# Shaping a minibinder for a Pseudomonas carrier domain-containing protein

The starting design is a 67-residue minibinder that lays a β-sheet and a helix against a mostly helical face of its target, a carrier domain-containing protein from Pseudomonas.

Target sequence, possibly a single domain: MRADISEKVMQLFVDICGFIDRSQVSEQTDFIHDFKIIDDDLTCFVMQIKWQFNLHATQADWDHITTINQIVDLIVQRS

Starting design: MNIERYRFFKESTGKIADIEADFDNLILTLRYSTGKVLILTFNDYDIFKEHVSALMELLRSKGFEEI

Computed backbone of the complex, before any changes:
């Protein structure tokens, strides 16, 4: 279950950014610092996560999240 | 026709972000002046409204302001 969520989140990140190979992404990926992700892509990523997982998250929930594993943990915690 | 349109502008970059909220079909569309597009379809009105609000809040957090 967690492993399936993790894979979906990582693939979604790759799909949205478009310039990243799946092999470059892991749960430890810091999508803020490891990639120079632009704000437009980040906004789309957050909205897709909320939509795909029906995630009830506020701006405060996102303020401290920079890594894929933190997103996965949030999804698992709120499911 | 029950479509609400919101236009956001980021002065520091000159970018525009357009939001279309279709309350009849529960479709949320985000279009950036750069060409990037996001389209989300919903089957629950309350969840739809929540996402419309969240999107505007996210844009504001990135320096966009409604015009």
């Amino acid at each position: 279950m967690r492993a399936d969520i993790s894979e979906k989140v990582m693939q979604l990140f790759v799909d949205i950014c478009g310039f990243i190979d799946r092999s470059q992404v892991s749960e430890q990926t810091d999508f803020i610092h490891d990639f120079k992700i632009i704000d437009d892509d980040l906004t789309c990523f957050v909205m897709q996560i909320k939509w795909q997982f029906n995630l009830h998250a506020t701006q405060a929930d996102w303020d401290h999240i920079t890594t894929i594993n933190q997103i996965v943990d949030l999804i698992v915690q709120r499911s | 026709m029950n479509i609400e349109r919101y236009r956001f502008f980021k002065e520091s970059t000159g970018k525009i972000a357009d939001i279309e909220a279709d309350f009849d079909n529960l479709i949320l569309t985000l279009r950036y002046s750069t060409g990037k597009v996001l389209i989300l379809t919903f089957n629950d009105y309350d969840i739809f409204k929540e996402h419309v609000s969240a999107l505007m809040e996210l844009l504001r957090s990135k320096g966009f302001e409604e015009i």

At one end of the interface, binder K10, K15 and K36 form salt bridges with target D39, D40 and D41, respectively. Further along, binder L38, L40, F42, H51, L55 and L58 cover a nonpolar patch around target M47 and W51. All structures and effects on binding here are computed, not measured.

## Trial 1: K10N/K15Y/L30M

Problem: Would I regret ordering K10N/K15Y/L30M?

Solution: Probably; predicted binding is far worse than at the start. Binder K10 and K15 pair with target D39 and D40, while binder L30 grazes target T43 and C44. The variant cannot be placed reliably. Removing both positive charges beside an acidic patch is a plausible cause, but no replacement is isolated.

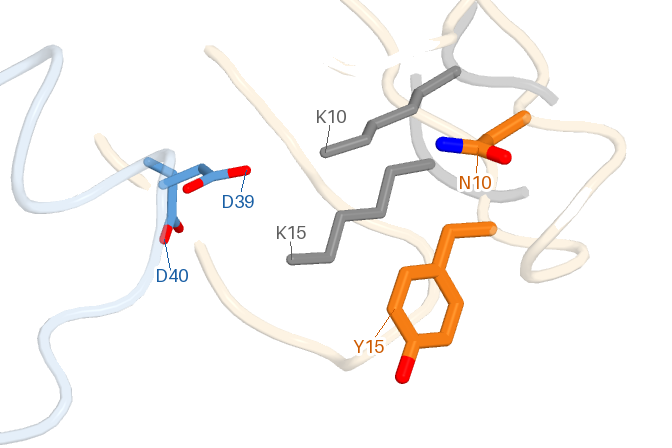
K15Y and K10N near target D39 and D40, with old side chains gray, new ones orange and target residues blue. Only one of the repeated predictions is pictured each time, with dashes for its possible hydrogen bonds; the discussion ignores those that don't recur across predictions.

## Trial 2: K15Q/Y32F/L38V

Problem: Does K15Q/Y32F/L38V improve binding?

Solution: No, modelled binding worsens, and the pose is uncertain. Glutamine lacks the charge that binder K15 offers target D40, phenylalanine removes a hydroxyl near that aspartate, and valine shortens a side chain resting on target C44, M47 and Q48. Their separate effects cannot be read here.

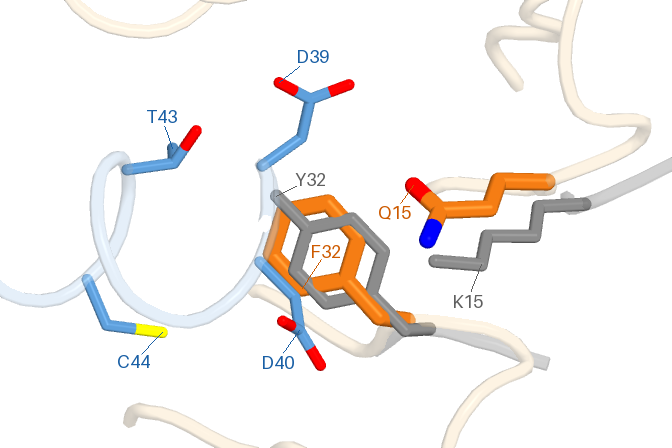
Y32F and K15Q with target D39, D40, T43 and C44.

## Trial 3: L28M

Problem: Does binding get better or worse with L28M?

Solution: Worse, by prediction. On the binder's third strand, leucine and methionine both only brush target M47, and binder L40 now loses its packing against that residue. The longer, flexible side chain may disturb its neighbours while adding little itself.

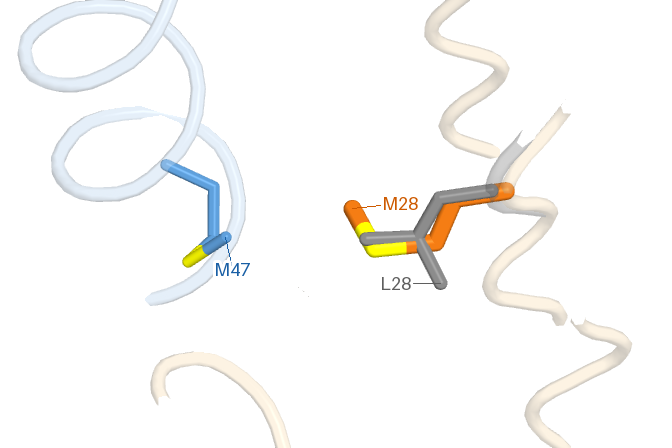
L28M beside target M47.

## Trial 4: T34K

Problem: Is T34K a stronger binder?

Solution: No, it is predicted to be much weaker. Binder T34 sits in a loop, just reaching target D40. Lysine might seem a natural partner for aspartate, yet no dependable pose emerges. Perhaps this loop needs a compact residue.

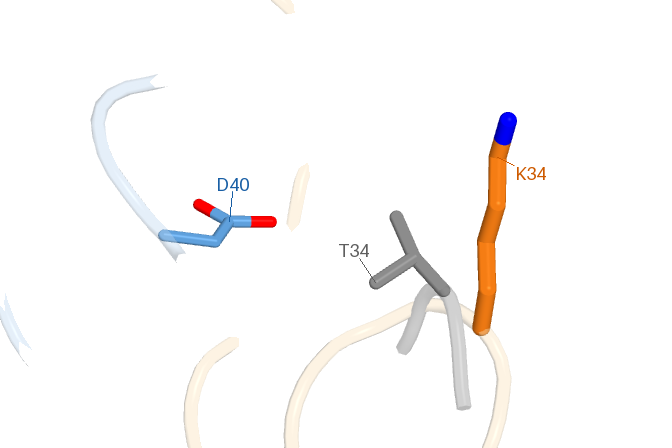
T34K near target D40, with the variant laid onto the earlier design's pose.

## Trial 5: Y32F

Problem: Should Y32F be considered a gain-of-binding variant?

Solution: Yes, it gains predicted binding and replaces the starting design as the current lead. The third-strand ring keeps its packing against target D40 and adds target T43. Without the hydroxyl, it may settle closer to that threonine's methyl group. This suggests that the loss in trial 2 involves K15Q, L38V or both.

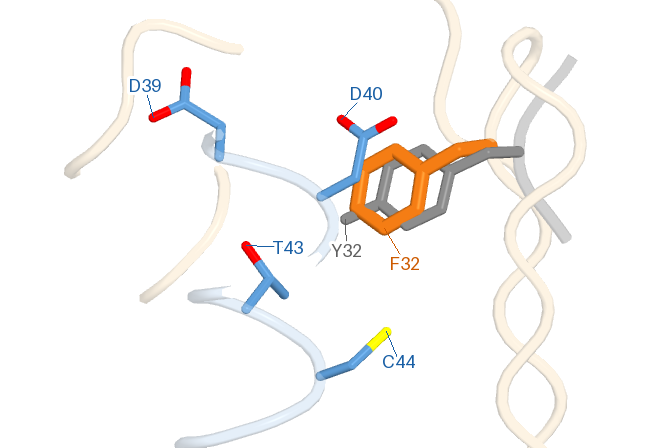
Y32F with target D39, D40, T43 and C44.

## Trial 6: L30F

Problem: How would L30F change the interaction?

Solution: It is expected to weaken it. Binder L30, on the third strand, only skims target T43 and C44, whereas phenylalanine presses against both. However, binder L38 loses contact with target M47. The ring may be crowding an already fitted surface.

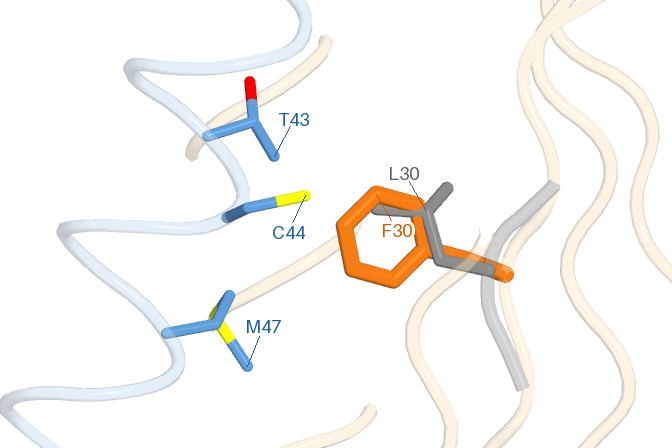
L30F with target T43, C44 and M47.

## Trial 7: I3V

Problem: Would I regret ordering I3V?

Solution: Not really; computed binding is about the same. Neither side chain makes lasting contact with the target from this first-strand position, which probably explains the indifference. The current lead keeps I3.

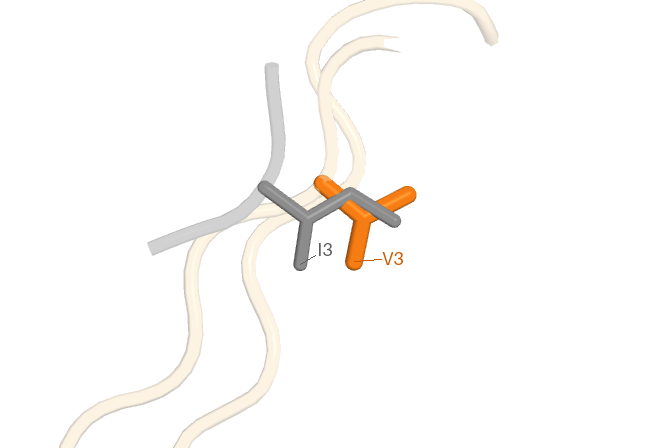
I3V, with no target residue close enough to draw.

## Trial 8: A54R

Problem: Does A54R improve binding?

Solution: No, it makes predicted binding far worse. The small A54 on the binder helix nestles against target K50. The variant has no trustworthy pose, but a long, positive arginine beside that lysine could bring both crowding and repulsion.

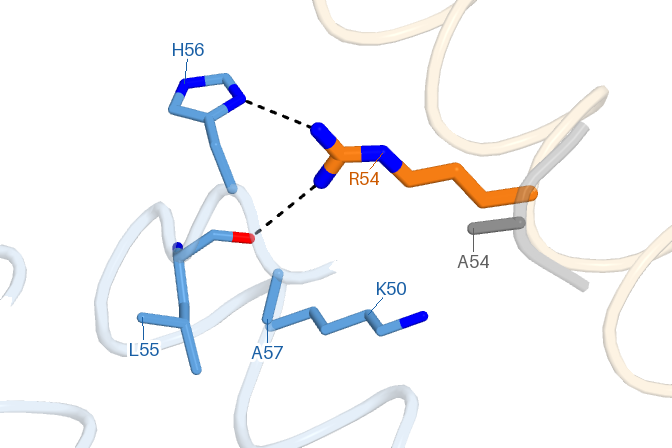
A54R with target K50, L55, H56 and A57.

## Trial 9: L55I

Problem: Does binding get better or worse with L55I?

Solution: Worse, as modelled. Both side chains reach from the binder helix to target M47, so the contacts do not explain the loss. Isoleucine branches closer to the backbone and may suit this helix less well.

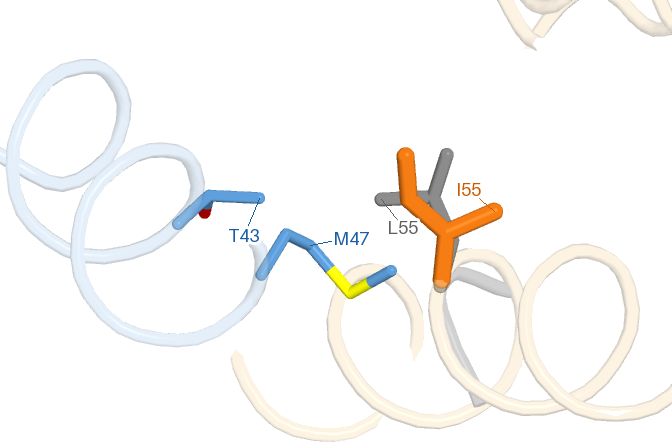
L55I beside target T43 and M47.

## Trial 10: K10H

Problem: Is K10H a stronger binder?

Solution: No, it is predicted to bind about as well. The first-strand lysine forms a salt bridge with target D39, while histidine holds no consistent contact. That bridge appears dispensable on its own, although the current lead retains K10.

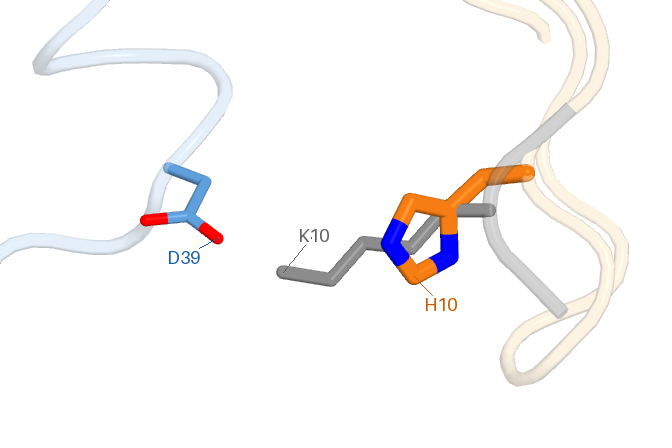
K10H near target D39.

## Trial 11: F32N

Problem: Should F32N be considered a gain-of-binding variant?

Solution: No, computed binding falls sharply. Binder F32 lies against target D40 and T43, and with asparagine the binder's placement becomes uncertain. Since phenylalanine also outperforms tyrosine, this position seems to favor a broad, nonpolar ring.

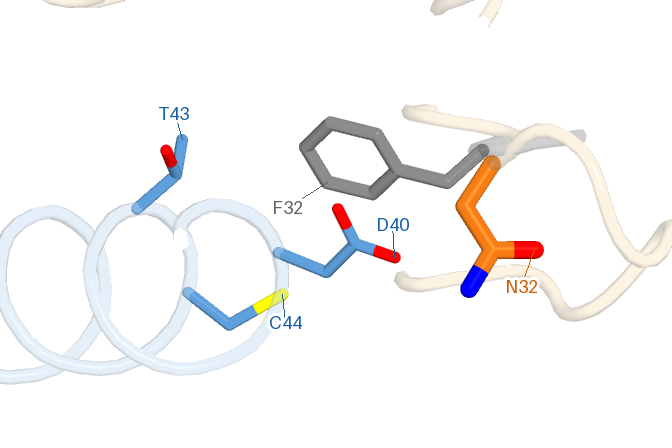
F32N laid onto the earlier design's pose, with target D40, T43 and C44.

## Trial 12: T41D

Problem: How would T41D change the interaction?

Solution: Little change is predicted, and the replacement is not kept. This fourth-strand position hydrogen-bonds to target W51 through its backbone. Aspartate preserves that bond, which likely explains why the swap is tolerated.

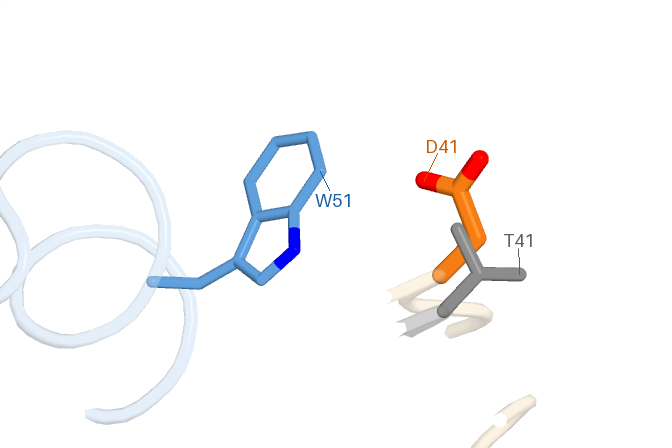
T41D beside target W51.

## Trial 13: M56L/E57D/K62H

Problem: Would I regret ordering M56L/E57D/K62H?

Solution: No, predicted binding improves, and these helix replacements join Y32F in the current lead. Before and after, binder position 56 has no regular target contact and position 57 only grazes target Q59. Binder K62 touches target D39 and L42, whereas histidine keeps only L42.

Elsewhere, binder K10 and T13 gain packing against target D39, with T13 also hydrogen-bonding to it, while binder L38 loses target M47. Withdrawing the lysine may let other residues settle around D39, but no single replacement can take the credit.

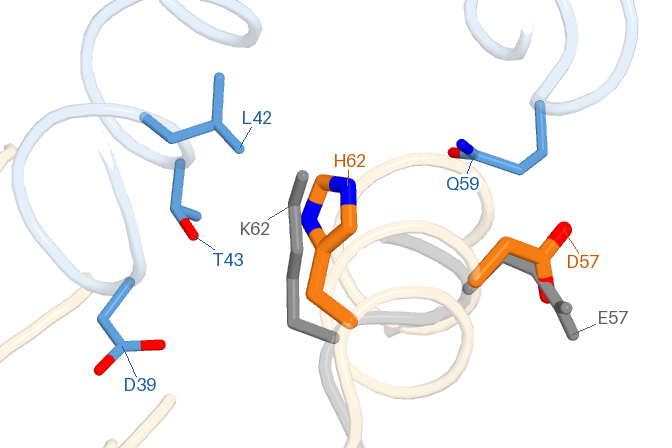
K62H and E57D with target D39, L42, T43 and Q59.

## Trial 14: K15E/F32G/E50K

Problem: Does K15E/F32G/E50K improve binding?

Solution: No, modelled binding is much worse, with no reliable pose. In the current lead, K15 pairs with target D39 and D40, and binder E50 with target K50. Reversing both charges could turn attraction into repulsion, while glycine removes the ring covering target D39, D40 and T43. Any of these may contribute.

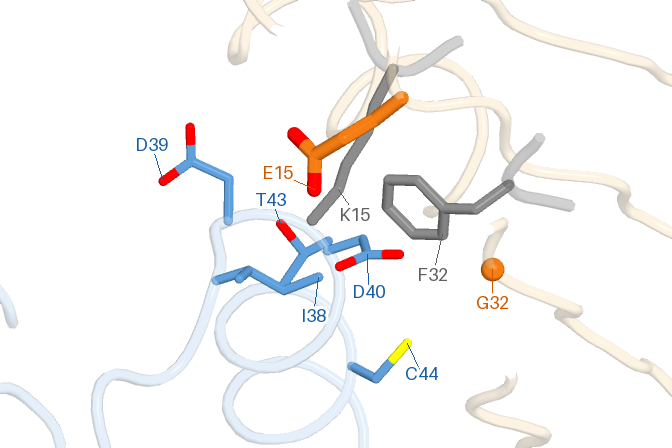
K15E and F32G with target I38, D39, D40, T43 and C44.

## Trial 15: F32N/L38I/H51L

Problem: Does binding get better or worse with F32N/L38I/H51L?

Solution: Far worse, by prediction, and the new contacts cannot be read reliably. Binder L38 normally meets target C44 and Q48, and binder H51 meets target M47, K50 and W51. Losing the ring through F32N is already very costly in trial 11, so this says little about the other replacements.

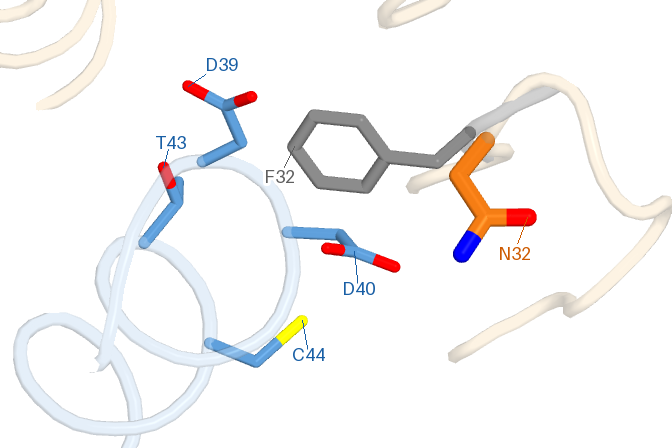
F32N with target D39, D40, T43 and C44, the variant overlaid on the earlier design's pose.

## Trial 16: K36R

Problem: Is K36R a stronger binder?

Solution: No, its expected binding is about equal, so lysine stays. From the fourth strand, arginine keeps the salt bridge to target D41, the hydrogen bond to the backbone of target I16 and the packing against target D40 and C44. Only the packing against D41 goes. Either long, positive side chain seems to serve.

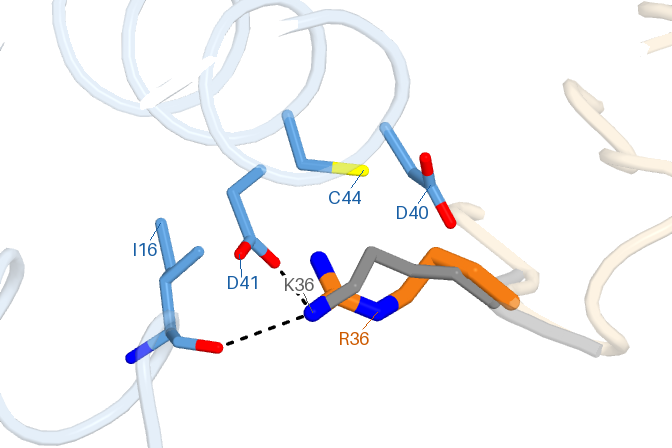
K36R with target I16, D40, D41 and C44.

## Trial 17: E50Y

Problem: Should E50Y be considered a gain-of-binding variant?

Solution: No, it loses predicted binding. The binder helix trades a salt bridge with target K50 for packing against target H56 and a hydrogen bond to the backbone of target A57. Binder F32 gains target C44, but binder A54 loses target K50. Holding that lysine may matter more than the new contacts.

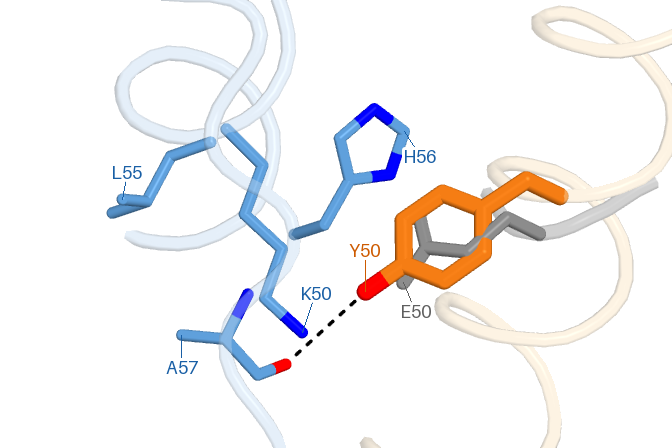
E50Y with target K50, L55, H56 and A57.

## Trial 18: S61L

Problem: How would S61L change the interaction?

Solution: It is predicted to weaken it. Near the end of the binder helix, S61 both touches and hydrogen-bonds to target Q59. Leucine keeps only the packing. The lost bond plausibly outweighs a new contact between binder F32 and target C44.

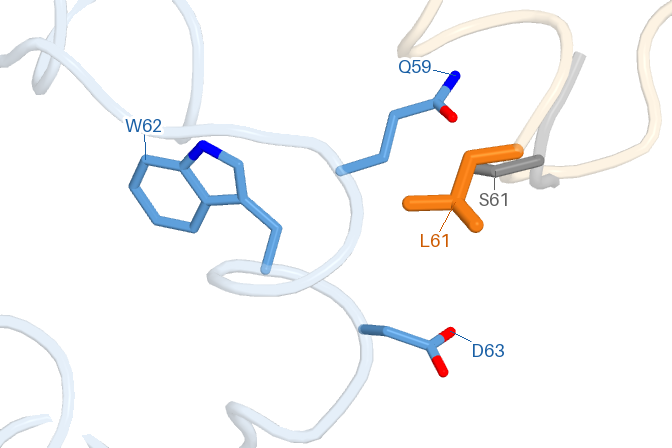
S61L with target Q59, W62 and D63.

## What this target wants from a binder

The best design overall is Y32F/M56L/E57D/K62H, from trial 13. It has a confidently modelled interface and is predicted to bind far better than the start.

Final design: MNIERYRFFKESTGKIADIEADFDNLILTLRFSTGKVLILTFNDYDIFKEHVSALLDLLRSHGFEEI

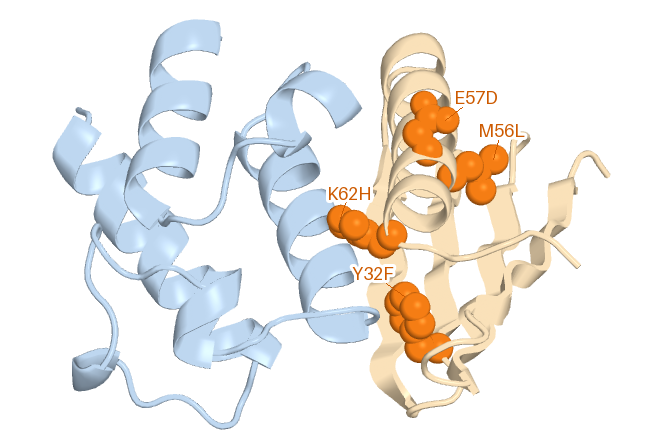
The final complex, with the target pale blue, the binder pale orange and side chains that differ from the start as orange spheres.

Around target D39, D40 and D41, the predictions favor positive side chains: lysine or arginine at binder position 36, and probably lysine at 15, though that position is never changed alone. The charge at 10 appears optional. Binder T13 and T34 add hydrogen bonds, and position 32 does best with phenylalanine.

Around target M47 and W51, the favored design keeps binder L40, F42, H51, L55 and L58 packed in place, with leucines nearby at 28, 30 and 38 and a backbone hydrogen bond from 41. Along the binder helix, the predictions favor acidic E50 and small A54 beside target K50, and a hydrogen-bonding S61 beside target Q59. Binder L56, D57 and H62 are supported only as a set.

The predictions argue against long, positive side chains at binder positions 34 and 54, losing the ring at 32, reshaping the leucines at 28, 30 and 55, and trading the polar pairings at 50 and 61 for bulk.